The target is an XRE-family helix-turn-helix transcriptional regulator.

Target sequence: MARSMTYRIKEMLDQKGITQKELSEKTGITESAISHYVKGDRVPRGANLVKIAKALGTTADDLLSGDREMDKESDLVFAKSLIARNAADMTMDEKMEFVRLLMDKGAPDETE

Starting minibinder sequence: SNDISIPALKQLMYNLLDDAEELLEGEPYEGVKKAIRRLRKIVKTSENPNILIMALSMIVAIIEFLEEQRRRNQ

The predicted pose of the binder on its target:
């Protein structure tokens, strides 16, 4: 989903020679939010998606792509396949390192 | 012959993390939001494929949890 839309927005900005600042001006969306949308850190929703589509001369449906839900399902299926194929190769040391990275400080926090 | 490169694995994981954050919009799940931030850091900084696969497992589990919660709230 976000991957496909991010690529599409970047592609159309390049094709039309529109800067992120110009997109911000055309849409009324802050430059900070536009930057996050273009980087893929955040996905435009609702009114912001429609405003971006209009400013780029397209539709919200075109930006979403007809295969957006297919991309999410395909990614999830592929991810599950990778997990299943690789689960048996992990050492206890690697498991403990992952736990350490996830906990950051090694102490239980407010997530209990 | 069916190995995934680290950059390709990371891109898959960034896509799934974005999906999880979309599911979290407007939701209270503070602990899950914190877990997502930590998982992004792991994906950014690790080059160990087994560490990355464990992070991927957690990302998938989070997505499935959030999708289940949406079904229950309908």
């Amino acid at each position: 989903m976000a991957r496909s839309m991010t690529y599409r927005i970047k592609e159309m900005l390049d094709q039309k020679g529109i800067t992120q600042k110009e997109l911000s001006e055309k849409t009324g969306i802050t430059e900070s939010a536009i930057s996050h949308y273009v980087k893929g850190d955040r996905v435009p929703r609702g009114a912001n998606l429609v405003k971006i589509a209009k400013a780029l001369g397209t539709t919200a449906d075109d930006l979403l792509s007809g295969d957006r839900e297919m991309d999410k399902e395909s990614d999830l299926v592929f991810a599950k396949s990778l997990i299943a194929r690789n689960a048996a190769d992990m050492t206890m040391d690697e498991k403990m390192e992952f736990v350490r990275l996830l906990m950051d400080k090694g102490a239980p926090d407010e997530t209990e | 012959s069916n190995d995934i490169s680290i950059p390709a694995l990371k891109q898959l994981m960034y896509n799934l993390l974005d999906d999880a954050e979309e599911l979290l919009e407007g939701e209270p799940y503070e602990g899950v939001k914190k877990a997502i931030r930590r998982l992004r850091k792991i994906v950014k900084t690790s080059e160990n494929p087994n560490i990355l696969i464990m992070a991927l497992s957690m990302i998938v589990a989070i997505i499935e949890f959030l999708e289940e919660q949406r079904r229950r709230n309908q």

Every structure here, and every verdict on whether binding rises, falls or holds, is computed rather than measured.

Would you expect L to S at position 12 and M to A at position 58 to loosen the starting binder's hold on the target?

Prediction: Yes, it loosens greatly. Binder L12, in helix 1, rests against target D75, F78 and A79, while binder M58, in helix 3, meets target F98 and L102. The mutant cannot be placed reliably, but shrinking both probably removes hydrophobic packing. The starting design remains the incumbent, the best so far, on which the next trial builds.

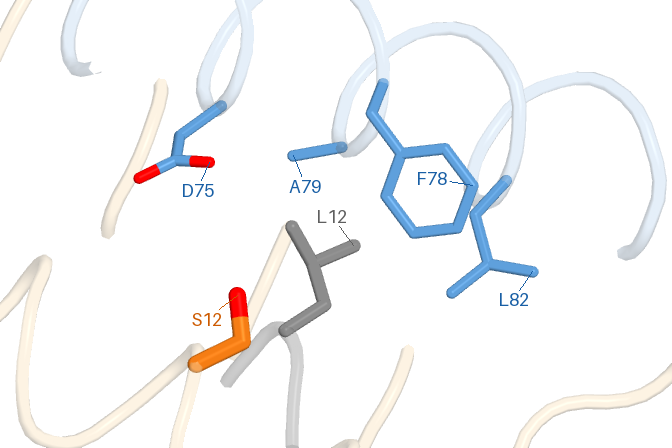
L to S at position 12, with the old side chain gray, the new one orange, and target D75, F78, A79 and L82 blue. These views use one predicted model apiece and draw its polar contacts as dashes; only those that persist from model to model count as bonds in the text.

Should K to H at position 34, M to I at 54, V to W at 60 and E to D at 64 go into the affinity-maturation round?

Prediction: No; they seem to undermine binding severely. Binder K34 and E64 form salt bridges with target E110 and K80, respectively. Binder M54 lies among target M90, E94, K95 and F98, and binder V60 against target L76, K80 and I83. No trustworthy pose emerges, so crowding by tryptophan and weakened charge pairing are only plausible explanations.

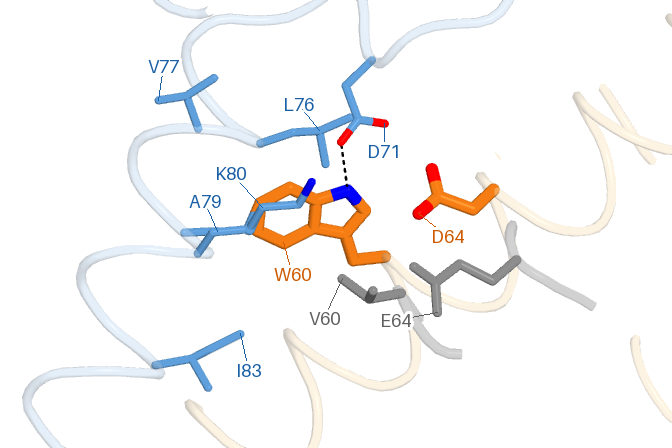
V to W at position 60 and E to D at 64, with target L76, K80 and I83.

Are L to I at position 9, R to G at 38, I to V at 42 and M to V at 54 likely to hurt the interaction?

Prediction: Yes, they likely hurt it. Binder L9 only grazes target L82, but binder R38 hydrogen-bonds to the target backbone at L102 and M103, and binder I42 meets target F98, L101 and L102. The new arrangement is uncertain, though glycine cannot supply arginine's side-chain bonds, and two smaller valines may leave gaps.

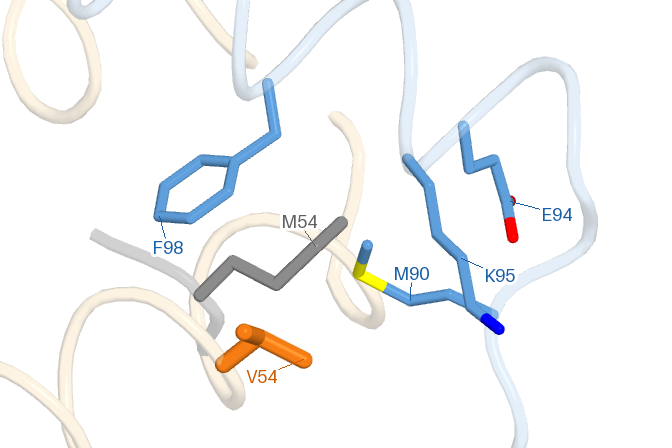
M to V at position 54, with target M90, E94, K95 and F98.

Would you expect D to E at position 19, E to Y at 25, M to Q at 54 and S to A at 57 to loosen the hold?

Prediction: Yes, it loosens. Binder D19 touches target K72, binder S57 touches target I83, and binder E25 has no steady partner. Polar glutamine may suit the largely hydrophobic surroundings of position 54 poorly, but four mutations and no dependable pose leave the cause open.

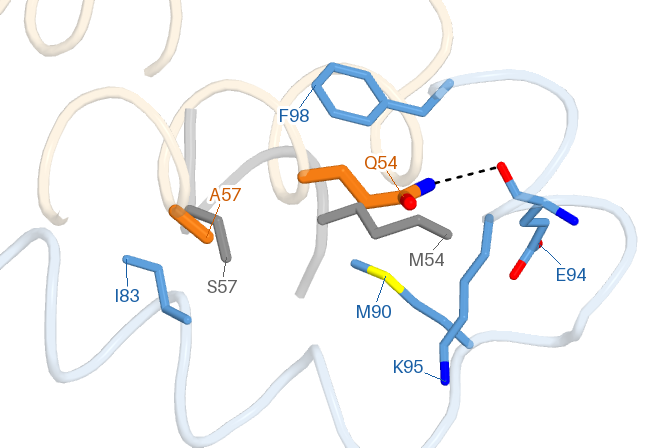
M to Q at position 54 and S to A at 57, with target I83, M90 and F98.

Should L to Y at position 12, L to M at 16, I to M at 53 and S to G at 57 go into affinity maturation?

Prediction: No; they seem to weaken binding sharply. Binder L12 and L16 both lean on target D75, and binder I53 on target L82, N86 and M90. The mutant's contacts are unresolved. Tyrosine may be too bulky at position 12, and glycine may destabilize helix 3.

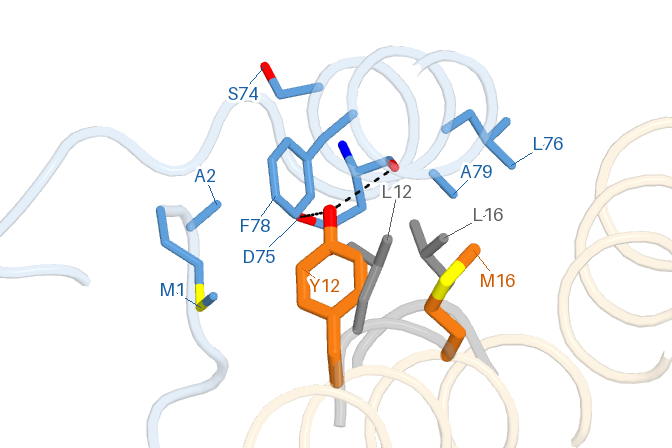
L to Y at position 12 and L to M at 16, with target D75, F78 and A79.

Are L to M at position 12, E to P at 22, N to V at 50 and E to L at 64 likely to hurt the interaction?

Prediction: No, it probably stays about the same. Binder M12 keeps target D75 and F78 but misses A79. Binder V50 still meets target M90 and E94, without asparagine's hydrogen bond. Binder positions 22 and 64 surrender their salt bridges to target K72 and K80, while binder E67 picks up target K72, perhaps compensating. The incumbent stays.

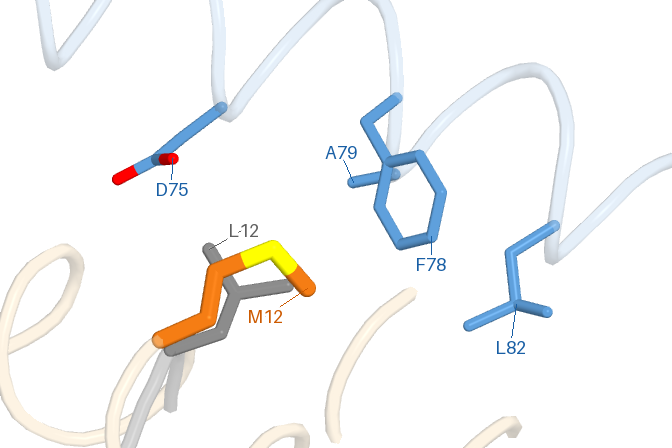
L to M at position 12, with target D75, F78, A79 and L82.

Would you expect N to D at position 15 and N to K at position 50 to loosen the hold?

Prediction: No, the hold is essentially unchanged. Binder K50 trades a hydrogen bond to target E94 for a salt bridge and bonds to the backbone of target D89. However, binder position 15, formerly against target R3, now puts a negative charge near target D75. These effects may cancel, and neither mutation is kept.

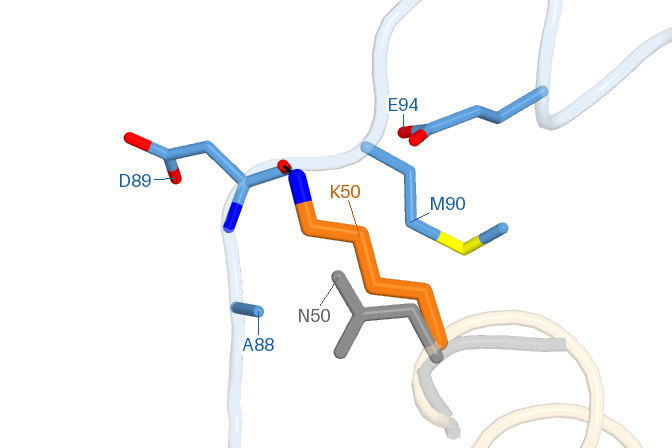
N to K at position 50, with target D89, M90 and E94, and the old binder overlaid on the new pose.

Should P to K at position 49 and M to V at position 58 go into affinity maturation?

Prediction: Yes; they seem to boost binding greatly. Binder K49 brushes target N86, where proline had no steady contact, and binder V58 keeps target F98 while releasing L102. Elsewhere, binder I53, I63 and E67 gain target I83, L76 and K72, respectively, although binder E22 loses its salt bridge. Helix 3 may be seating better, but neither mutation can be credited alone. Both enter the new incumbent.

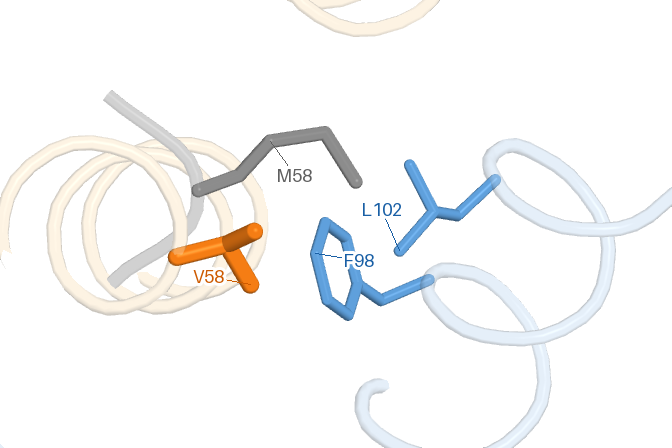
M to V at position 58, with target F98 and L102.

Are K to E at position 34 and A to V at position 55 likely to hurt the interaction?

Prediction: Yes, they likely hurt it badly. Binder position 34 has no steady target partner in either the incumbent or the mutant. Binder V55 touches target F98, as alanine did, but the pose shifts: binder L39 loses target L102, and binder I42 loses target F98 and L102. The larger, branched valine may wedge helix 2 away, though the charge reversal could contribute.

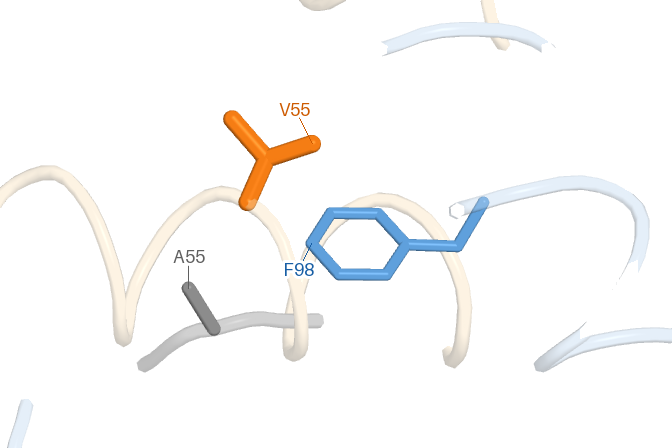
A to V at position 55, with target F98.

Would you expect K to R at position 41 and M to L at position 54 to loosen the hold?

Prediction: No, the hold is much the same. Unlike the unengaged lysine, binder R41 hydrogen-bonds to the target backbone at L101, D104 and K105. Binder L54 retains target M90, K95 and F98 but drops E94. New hydrogen bonds need not bring a net gain, and the incumbent stands.

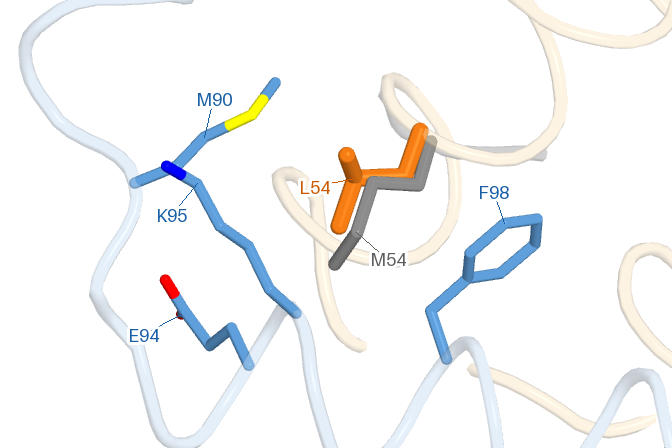
M to L at position 54, with target M90, E94, K95 and F98.

Should A to I at position 35, K to R at 41, M to L at 54 and E to R at 67 go into affinity maturation?

Prediction: Yes; they seem to boost binding. Binder R41 and L54 behave much as in the previous trial. Binder I35 reaches target L102, which alanine did not. Binder E67 paired with target K72 but sat near the target's acidic E69 and E73; arginine instead bridges to that E73, and binder E22 regains target K72. Since the mutations at 41 and 54 were neutral together, the gain plausibly comes from added packing at 35, better charge matching at 67, or both. All four join the incumbent.

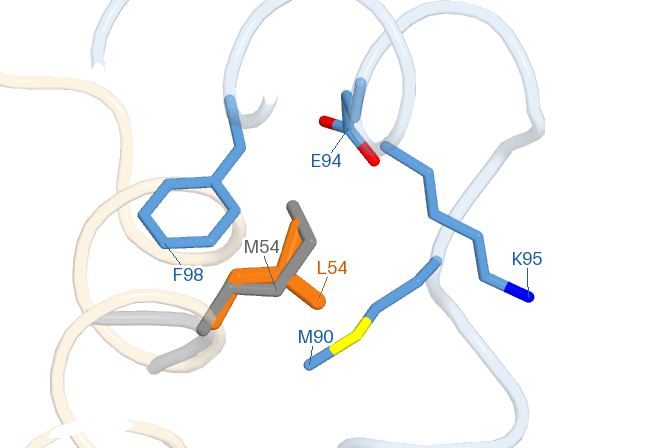
M to L at position 54, with target M90, E94, K95 and F98.

Are D to E at position 18 and D to Y at position 19 likely to hurt the interaction?

Prediction: No, it probably stays the same. Binder position 18 lacks a steady contact either way, and binder Y19 lies against target K72 just as aspartate did. Binder K49 adds a hydrogen bond to target N86 without evident benefit. The incumbent is retained.

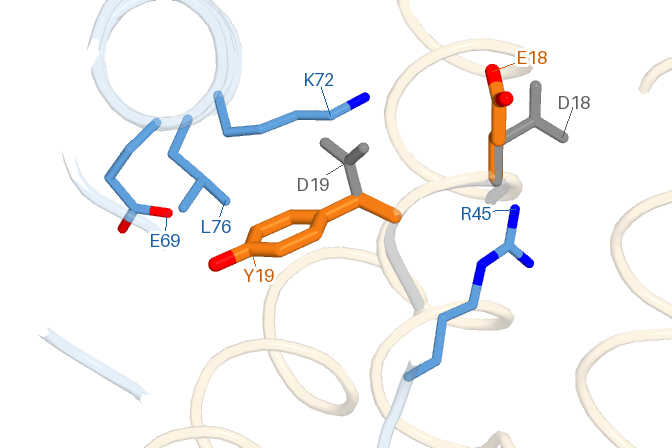
D to Y at position 19 and D to E at 18, with target E69, K72 and L76, and the old binder overlaid on the new pose.

Would you expect R to Y at position 41, S to G at 57, E to K at 64 and R to M at 67 to loosen the hold?

Prediction: Yes, it loosens. Binder Y41 exchanges arginine's backbone bonds for contact with target P108, and binder G57 scarcely reaches target I83. Binder K64 turns a salt bridge with target K80 into a meeting of like charges, while binder M67 cannot pair with target E73. Poorer electrostatics probably contribute, despite extra backbone bonds from binder R38.

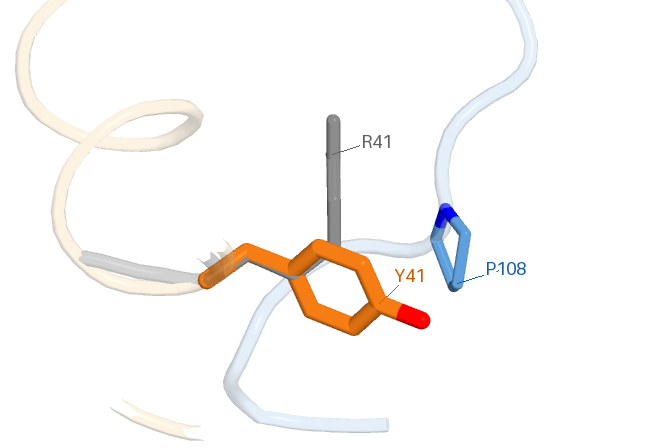
R to Y at position 41, with target P108, and the old binder overlaid on the new pose.

Should D to Y at position 19 and V to L at position 32 go into affinity maturation?

Prediction: Optional; binding seems unaffected. Binder Y19 again preserves the contact with target K72, suggesting that a negative charge is dispensable there. Binder position 32 engages no target residue steadily before or after, and binder L16 slips off target D75. Neither mutation is carried forward.

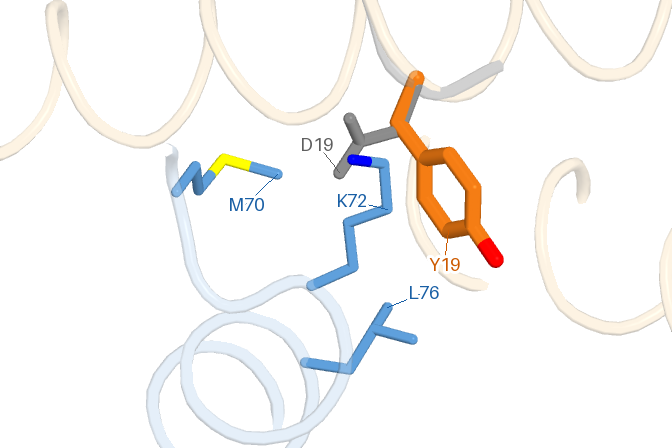
D to Y at position 19, with target M70, K72 and L76.

Are L to I at position 16, D to A at 19, L to I at 39 and R to I at 67 likely to hurt the interaction?

Prediction: Yes, they likely hurt it. Binder I16 keeps target D75, but binder A19 and I67 lose target K72 and E73, respectively. Where binder L39 rested on target F98 and L102, isoleucine only skims the latter. Altered branching and the missing salt bridge may both matter, outweighing a new bridge from binder R41 to target E110.

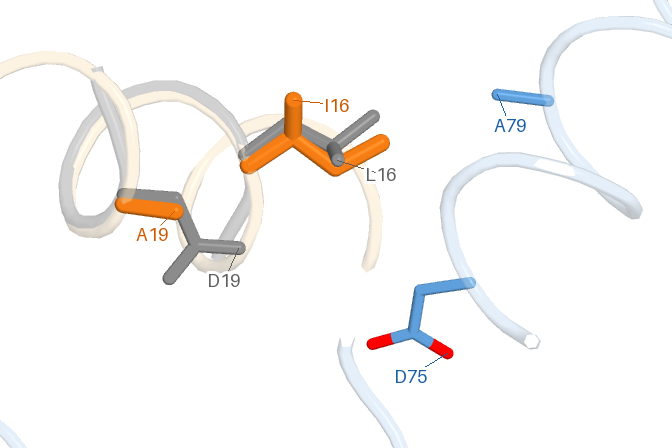
L to I at position 16 and D to A at 19, with target D75 and A79, and the old binder overlaid on the new pose.

Would you expect D to N at position 19, E to M at 22, R to E at 41 and I to A at 51 to loosen the hold?

Prediction: Yes, it loosens greatly. Binder N19 still touches target K72, but binder M22 forfeits the salt bridge to it. Binder E41 cannot donate arginine's hydrogen bonds and disengages. Binder A51 gives up target E97 and L101 and merely grazes F98. These polar and packing losses probably add up.

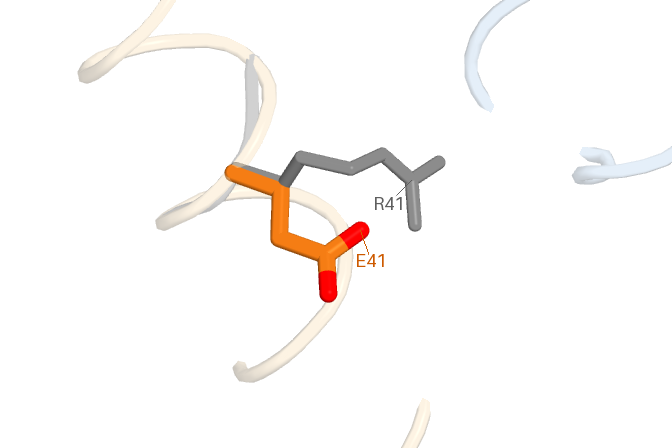
R to E at position 41, with the old binder overlaid on the new pose.

The best design overall combines A to I at position 35, K to R at 41, P to K at 49, M to L at 54, M to V at 58 and E to R at 67. It is predicted to bind far better than the start, with a confidently modelled interface.

Final sequence: SNDISIPALKQLMYNLLDDAEELLEGEPYEGVKKIIRRLRRIVKTSENKNILILALSVIVAIIEFLREQRRRNQ

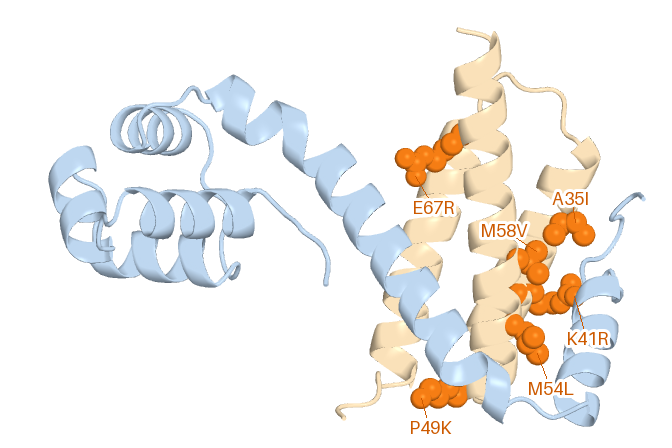
The whole final complex, with the target pale blue, the binder pale orange and the mutated side chains as orange spheres.

What, then, does this target want? The predictions favor a broad hydrophobic face: binder I35, L39, I42, I51, L54, A55 and V58 around target F98, L101 and L102, and binder I4, L12, I53, L56, V60 and I63 along the target helix from L76 to I83. Around that face, they favor arginines at binder positions 38 and 41 for the target backbone, and complementary charges, with binder E22, E64 and R67 facing target K72, K80 and E73. Binder positions 18, 19, 32 and 50 appear more tolerant.

The predictions disfavor designs with extra bulk at binder positions 55 or 60, serine or tyrosine at 12, isoleucine, valine or glutamine at 54, or reversed charges at 41 or 64. Each of those mutations comes with others, so its individual cost remains an inference.